Mutations in a nanobody modelled against an Aminiphilus winged helix-turn-helix protein

The starting design is a 124-residue nanobody (VHH) that sits against a largely helical surface of a winged helix-turn-helix domain-containing protein from Aminiphilus. All structures and binding effects here are model predictions, and experiments might show otherwise.

Target sequence: MEVSQVLSVETIGEAAGVVWSHLSENGRTTLTALHKAIPLPDRLVDTAVGWLAREKKIAFETEGRTTYLFLL

Starting nanobody: QVQLVESGGGLVQAGDSLRLACAASGISVSRYVIGWFRQAPGKEREYIARIYGLLGVAYYADSVKGRYTISRDNAKNTAYLQMNSLKPEDTANYYCAAMSIFILGPGEEDFAYWGQGTQVTVSS

Co-folded model of the target and the binder:
């Protein structure tokens, strides 16, 4: 089993850094675009987004039916 | 007793390739973000690449994107920087550094451990 398929404090914590780095380089994005861009399983990316939200590092914005996330 | 030791530097010609190694002890590369920095004479130290040791995801500064590849071998507890198509402008002292996987926003100040550097000189 690849390490990226395992949910743990360590994989989620590192994945939060990966998501942070993506947002820093690319600006705001949708969750769908994030899943396509980051070479990690969608479930791990989602937990990483939750980590960033808990740390107040990101915000969400809804325009029409689309929700965006971006660094604060 | 954390120690990072760079090796593989030397004098090469423009267009050549070179592979640097960063051997770690006292920490596991798989538990850290490993970065490479360089400093040319009279210039500020420059971030060039980093790899997330556990998941293996890598990022690059624009100045080296497409020419450099960072990797790691967790079994050897070593990170690598493959440098291709070298230019005289790549002449610098190259440092590896490590920071916690839990730190967001990798500024130079967030790297807790640093090697002593290995010199790369690219002549025309």
């Amino acid at each position: 089993m690849e390490v990226s398929q395992v949910l743990s404090v360590e994989t989620i914590g590192e994945a939060a850094g990966v998501v942070w780095s993506h947002l820093s380089e690319n600006g705001r994005t949708t969750l769908t675009a994030l899943h396509k861009a980051i070479p990690l399983p969608d479930r791990l990316v989602d937990t990483a987004v939750g980590w960033l939200a808990r740390e107040k590092k990101i915000a969400f914005e809804t325009e029409g039916r689309t929700t965006y996330l971006f660094l604060l | 007793q954390v120690q990072l030791v760079e090796s593989g530097g030397g004098l090469v010609q423009a267009g050549d390739s070179l592979r640097l190694a960063c051997a770690a002890s006292g920490i596991s590369v798989s538990r850290y973000v490993i970065g490479w920095f360089r400093q040319a004479p009279g210039k500020e130290r420059e971030y060039i690449a980093r790899i997330y040791g556990l998941l293996g995801v890598a990022y690059y500064a624009d100045s080296v994107k497409g020419r450099y590849t960072i990797s790691r071998d967790n079994a050897k507890n070593t990170a690598y920087l493959q440098m291709n198509s070298l230019k005289p402008e790549d002449t610098a002292n190259y440092y590896c550094a490590a920071m916690s996987i839990f730190i967001l926003g990798p500024g130079e100040e967030d790297f807790a451990y640093w090697g002593q550097g290995t010199q790369v000189t690219v002549s025309s």

Residues are numbered sequentially along each chain, not by an antibody scheme. The binder's CDR2 lies across the target surface around E14, V18 and S21, while CDR3 reaches from E10 to W20, W51 and L52. In CDR1, R31 forms a salt bridge with target E10. Each round compares a mutation with the reference, the best design so far.

Round 1. F to R at position 102 is evaluated for its effect on binding, and the predicted call is strongly unfavorable. In CDR3, F102 rests against target V9, E10, G13 and W51, whereas the arginine variant cannot be placed reliably on the target. This mostly nonpolar patch probably suits an aromatic ring better than a charged group.

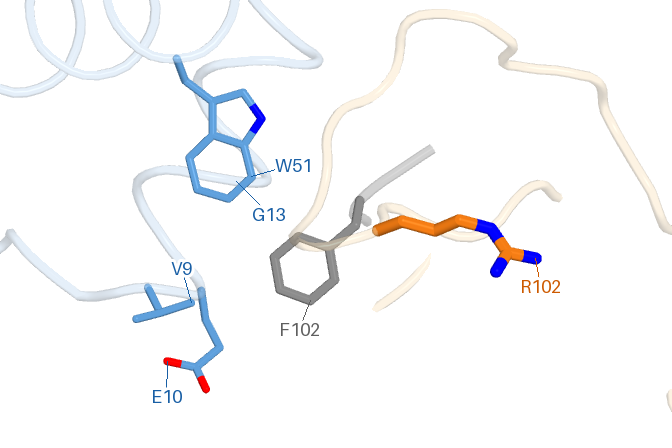
F to R at position 102 with target V9, E10, G13 and W51, showing the old side chain in gray, the new one in orange and target residues in blue. Only one of the repeated predictions is pictured each time, with dashes for its possible hydrogen bonds; only those that persist from model to model count as bonds in the text.

Round 2. With G to Y at position 53 applied, binding is predicted to be reduced. G53 in CDR2 only grazes target E14. Y53 hydrogen-bonds to E14 through its backbone, but binder Y52 loses its bond to target S21, and binder V57 and F102 lose contact with target L40 and E10, respectively. The added bulk may shift the loop.

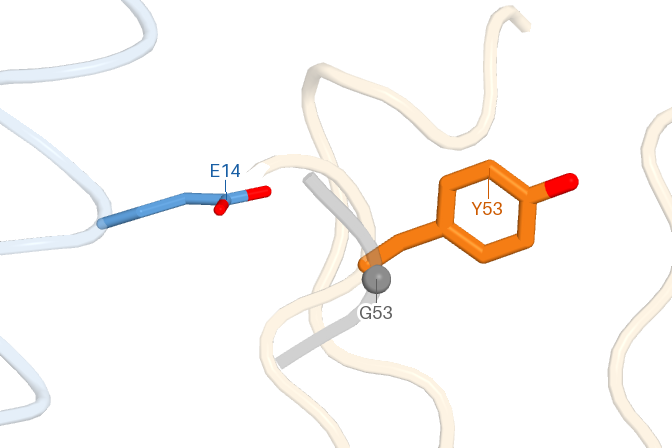
G to Y at position 53 with target E14.

Round 3. The binder is changed by L to H at position 54, and the expected result is impaired binding. L54 in CDR2 nestles against target V3, E10 and T11 and forms a backbone hydrogen bond to E14. Histidine keeps only the hydrogen bond, suggesting that leucine's nonpolar fit matters.

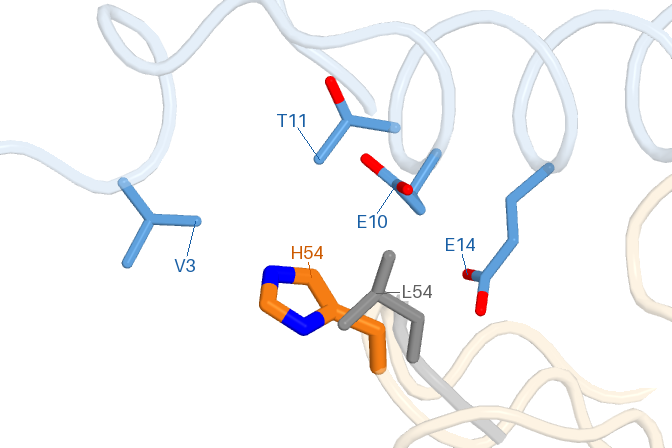
L to H at position 54 with target V3, E10, T11 and E14.

Round 4. When introduced into this binder, L to S at position 104 impairs predicted binding. L104 in CDR3 contacts target A16, W20, L52 and K57. Serine retains only A16 and adds a hydrogen bond to E55, while binder L55 and V57 lose target L44 and L40, respectively. The polar bond apparently cannot replace the hydrophobic cover.

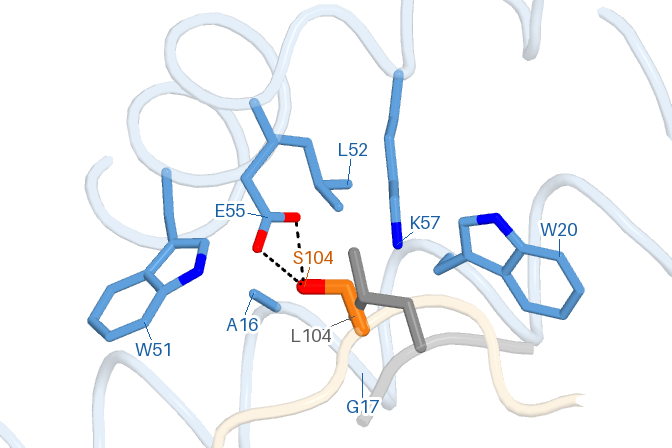
L to S at position 104 with target A16, G17, W20, W51, L52, E55 and K57.

Round 5. For P to S at position 106, the predicted call on binding is favorable. P106 in CDR3 leans on target W20, which serine merely brushes. Binder F102 also loses target E10, and binder L104 loses target A16. The contacts do not explain the gain, though removing proline may relax the loop. The S106 design becomes the reference.

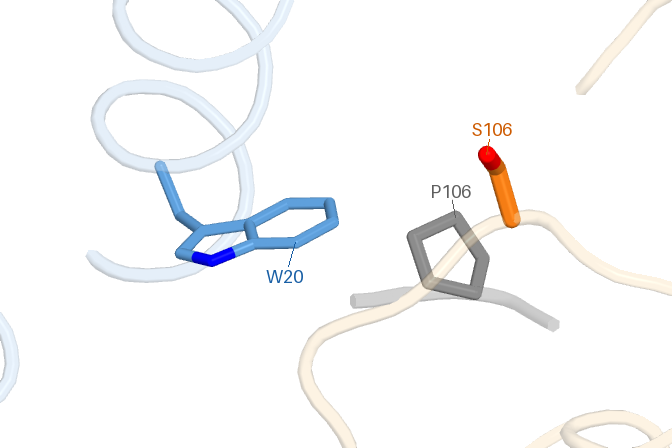
P to S at position 106 with target W20.

Round 6. With V to A at position 57 applied, modelled binding is reduced. In the reference, V57 in CDR2 spans target V18, P39 and L40, but alanine reaches only V18. Binder L55 also loses target L44, and binder Y59 loses target E25. A methyl group seems too short for this hydrophobic patch.

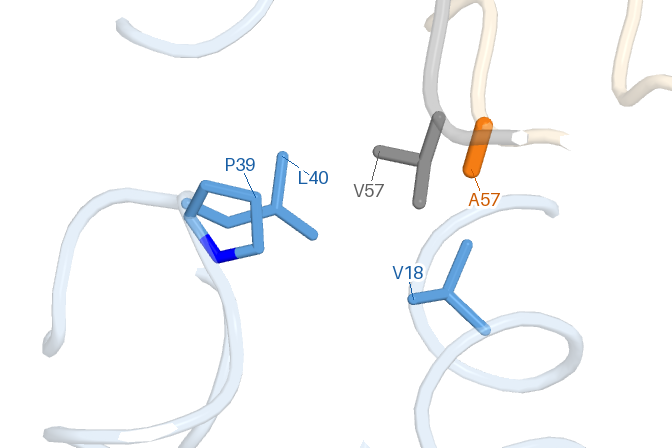
V to A at position 57 with target V18, P39 and L40.

Round 7. The binder is changed by Y to F at position 52, with no net effect predicted. Both rings lie against target E14, G17 and V18, but phenylalanine lacks tyrosine's hydrogen bonds to S21 and the G17 backbone. The hydroxyl therefore appears to add little. The reference keeps Y52.

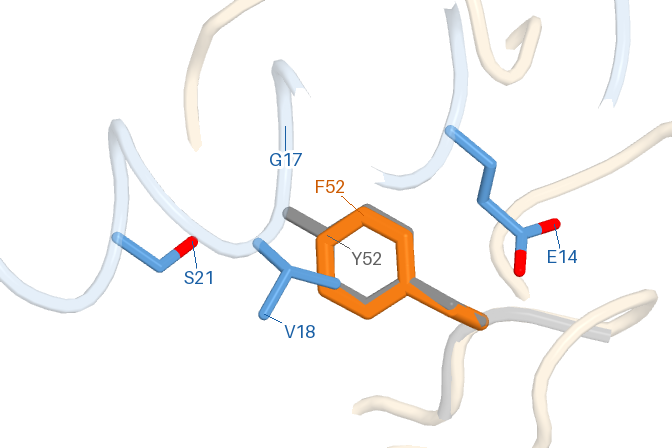
Y to F at position 52 with target E14, G17, V18 and S21.

Round 8. When introduced, L to W at position 104 leaves predicted binding about the same. Tryptophan keeps leucine's contacts with target W20, L52 and K57 and adds A16, G17, W51 and E55. It hydrogen-bonds to the target G13 backbone and, through its own backbone, to W20. Binder L54 and S106 gain contact with target E14 and W20, respectively, while binder V57 and Y59 lose target L40 and E25. The site seems to need hydrophobic bulk without rewarding more than leucine supplies, and L104 stays.

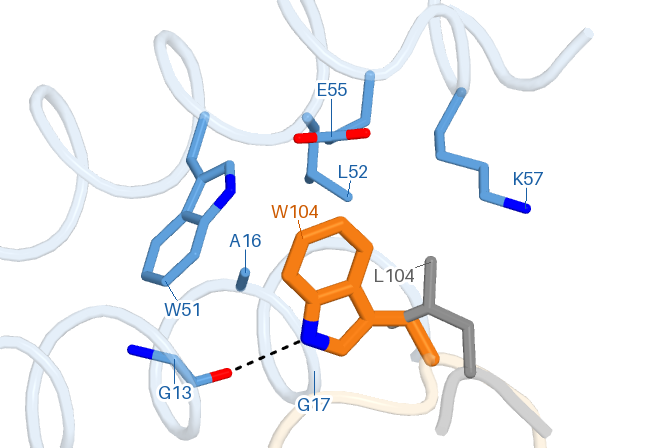
L to W at position 104 with target G13, A16, G17, W51, L52, E55 and K57.

Round 9. I to K at position 101 is evaluated, and the predicted call is strongly unfavorable. I101 in CDR3 rests against target E10 and E14, whereas lysine forms a salt bridge with E10 and leaves E14. Binder F102 and L104 regain target E10 and A16, respectively, but binder L55 and V57 lose target L44 and L40. Despite the acidic neighbors, a compact nonpolar side chain may fit better than a long charged one.

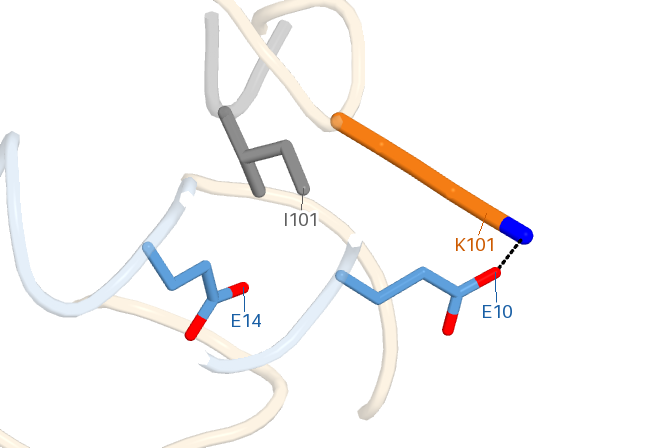
I to K at position 101 with target E10 and E14.

Round 10. With L to I at position 55 applied, binding is expected to be reduced. L55 in CDR2 contacts target S4, E14, A15, L40 and L44. Isoleucine keeps the backbone hydrogen bond to E14 but misses S4 and L44. Binder R31 also loses its salt bridge, and binder V57 loses target L40. Since the residues are isomers, shape is the likely cause, with isoleucine branching closer to the backbone.

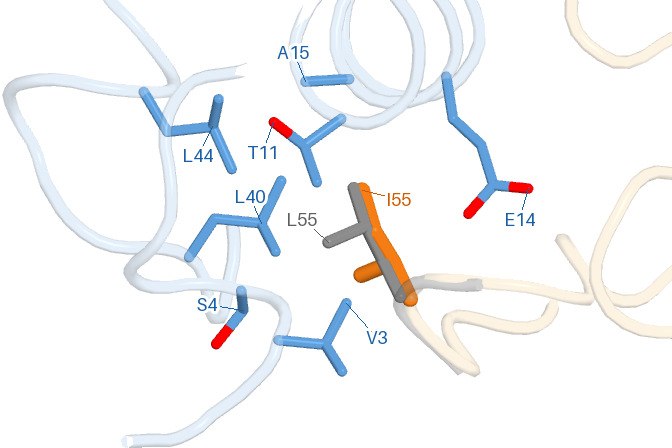
L to I at position 55 with target V3, S4, T11, E14, A15, L40 and L44.

Round 11. The binder is changed by S to N at position 106, and the predicted consequence is impairment. Both side chains only skim target W20, so the contacts offer no explanation. The larger amide may suit the loop less well.

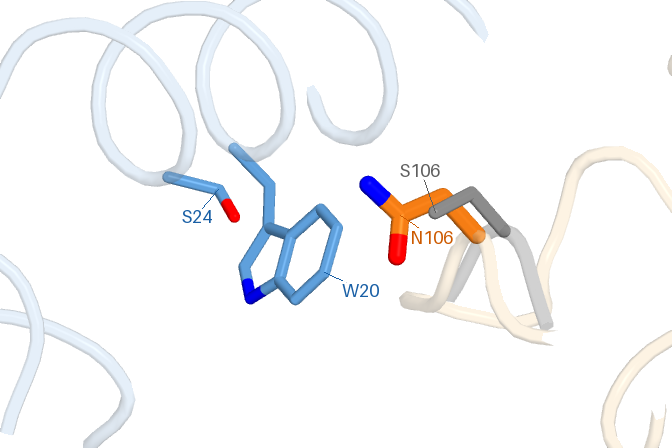
S to N at position 106 with target W20 and S24.

Round 12. When introduced, L to P at position 54 severely impairs predicted binding. Leucine engages target V3, E10, T11 and E14, but the proline variant yields no dependable bound arrangement. Proline probably fits the leucine site poorly, and it also lacks a backbone NH to donate to E14.

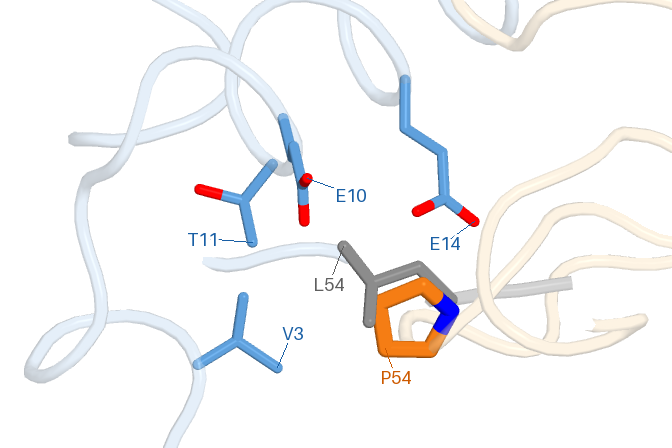
L to P at position 54 with target V3, E10, T11 and E14.

Round 13. For R to E at position 31, the predicted call is neutral. R31 contacts target E10 and forms a salt bridge with it, while glutamate makes no persistent contact with the target. Tolerance of this charge reversal suggests that the bridge contributes little. R31 is retained.

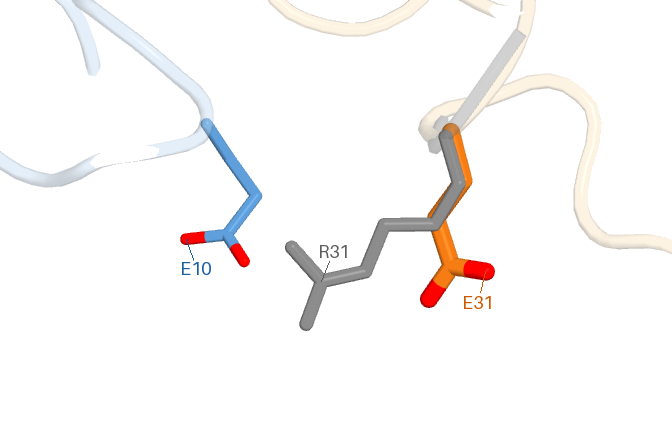
R to E at position 31 with target E10.

Round 14. With R to K at position 31 applied, modelled binding is maintained. Lysine preserves the positive charge, yet it also lacks the bridge to target E10 or any lasting contact. The position again appears peripheral, and the reference is unchanged.

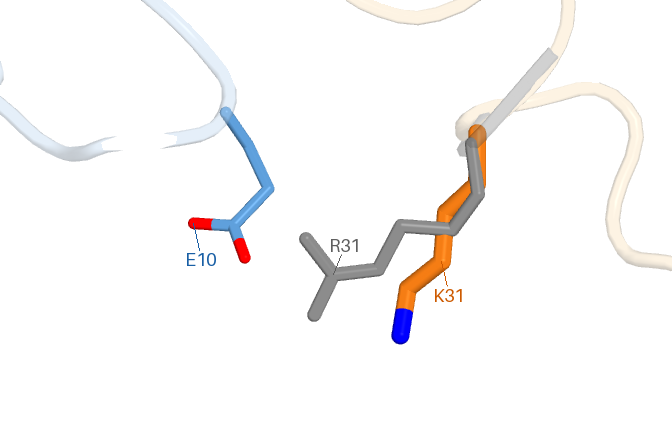
R to K at position 31 with target E10.

Round 15. The binder is changed by S to A at position 106, and no net effect is expected. Alanine, like serine, has only marginal contact with target W20. Alongside the proline and asparagine results, this suggests that small size matters more than the hydroxyl. S106 stays.

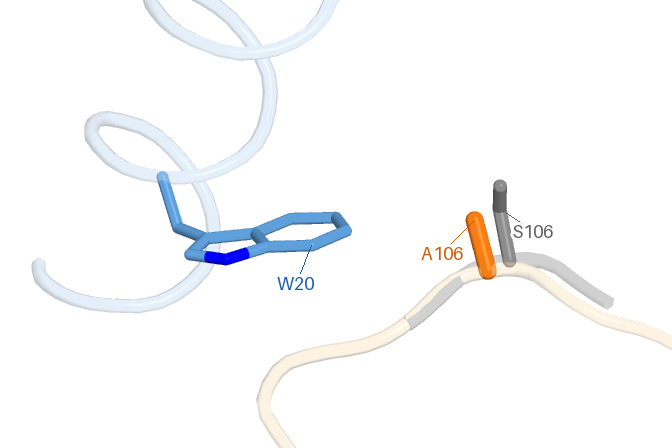
S to A at position 106 with target W20.

Round 16. When introduced, L to T at position 54 greatly impairs predicted binding. Threonine keeps the backbone hydrogen bond to target E14 and adds a side-chain bond to it, but gives up V3, E10 and T11. As with histidine and proline, the loss of leucine's nonpolar fit is a plausible cause.

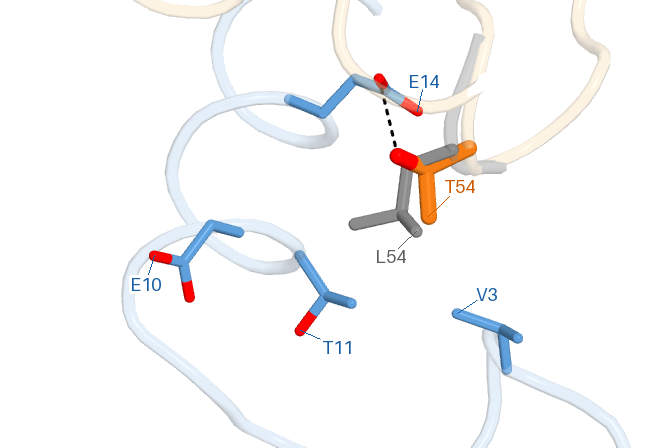
L to T at position 54 with target V3, E10, T11 and E14.

Round 17. I to P at position 101 is evaluated, and the predicted call is favorable. Isoleucine contacts target E10 and E14, and proline keeps only E14. Binder R31 loses its salt bridge, and binder F102 loses target V9. These losses do not account for the improvement. Proline may steady CDR3 while remaining compact and nonpolar, unlike lysine. The P101 design becomes the reference.

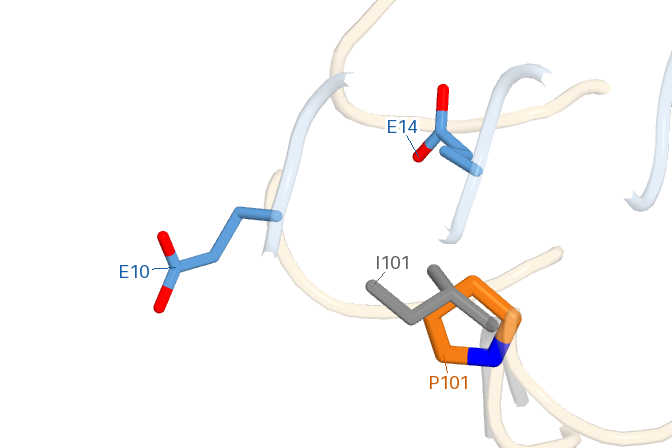
I to P at position 101 with target E10 and E14.

The best design overall carries P to S at position 106 and I to P at position 101. It is predicted to bind far better than the start, and its interface is modelled with confidence.

Final nanobody: QVQLVESGGGLVQAGDSLRLACAASGISVSRYVIGWFRQAPGKEREYIARIYGLLGVAYYADSVKGRYTISRDNAKNTAYLQMNSLKPEDTANYYCAAMSPFILGSGEEDFAYWGQGTQVTVSS

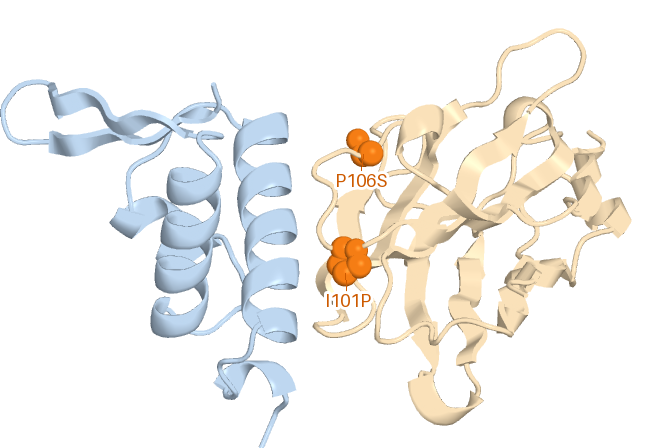
The whole final complex, with the target in pale blue, the binder in pale orange and the side chains that differ from the start as orange spheres.

For this target, the predictions favor well-fitted hydrophobic side chains. In CDR2, they favor leucine at 54 against target V3, E10 and T11, leucine at 55 against A15, L40 and L44, and valine at 57 against V18, P39 and L40. The backbones of 54 and 55 hydrogen-bond to target E14. Position 52 accepts tyrosine or phenylalanine, and glycine is preferred to tyrosine at 53. Binder R50 and Y59 hydrogen-bond to target S21 and the V18 backbone, respectively, but remain untested.

In CDR3, the predictions favor proline at 101, phenylalanine at 102 against target G13 and W51, leucine or tryptophan at 104 against W20 and L52, and serine or alanine at 106. Charge at 31 matters little. They disfavor positive charges at 101 and 102, histidine, threonine or proline at 54, isoleucine at 55, small side chains at 57 and 104, and proline or asparagine at 106. Trading nonpolar contact for a new hydrogen bond or salt bridge lowers predicted binding wherever it is tried.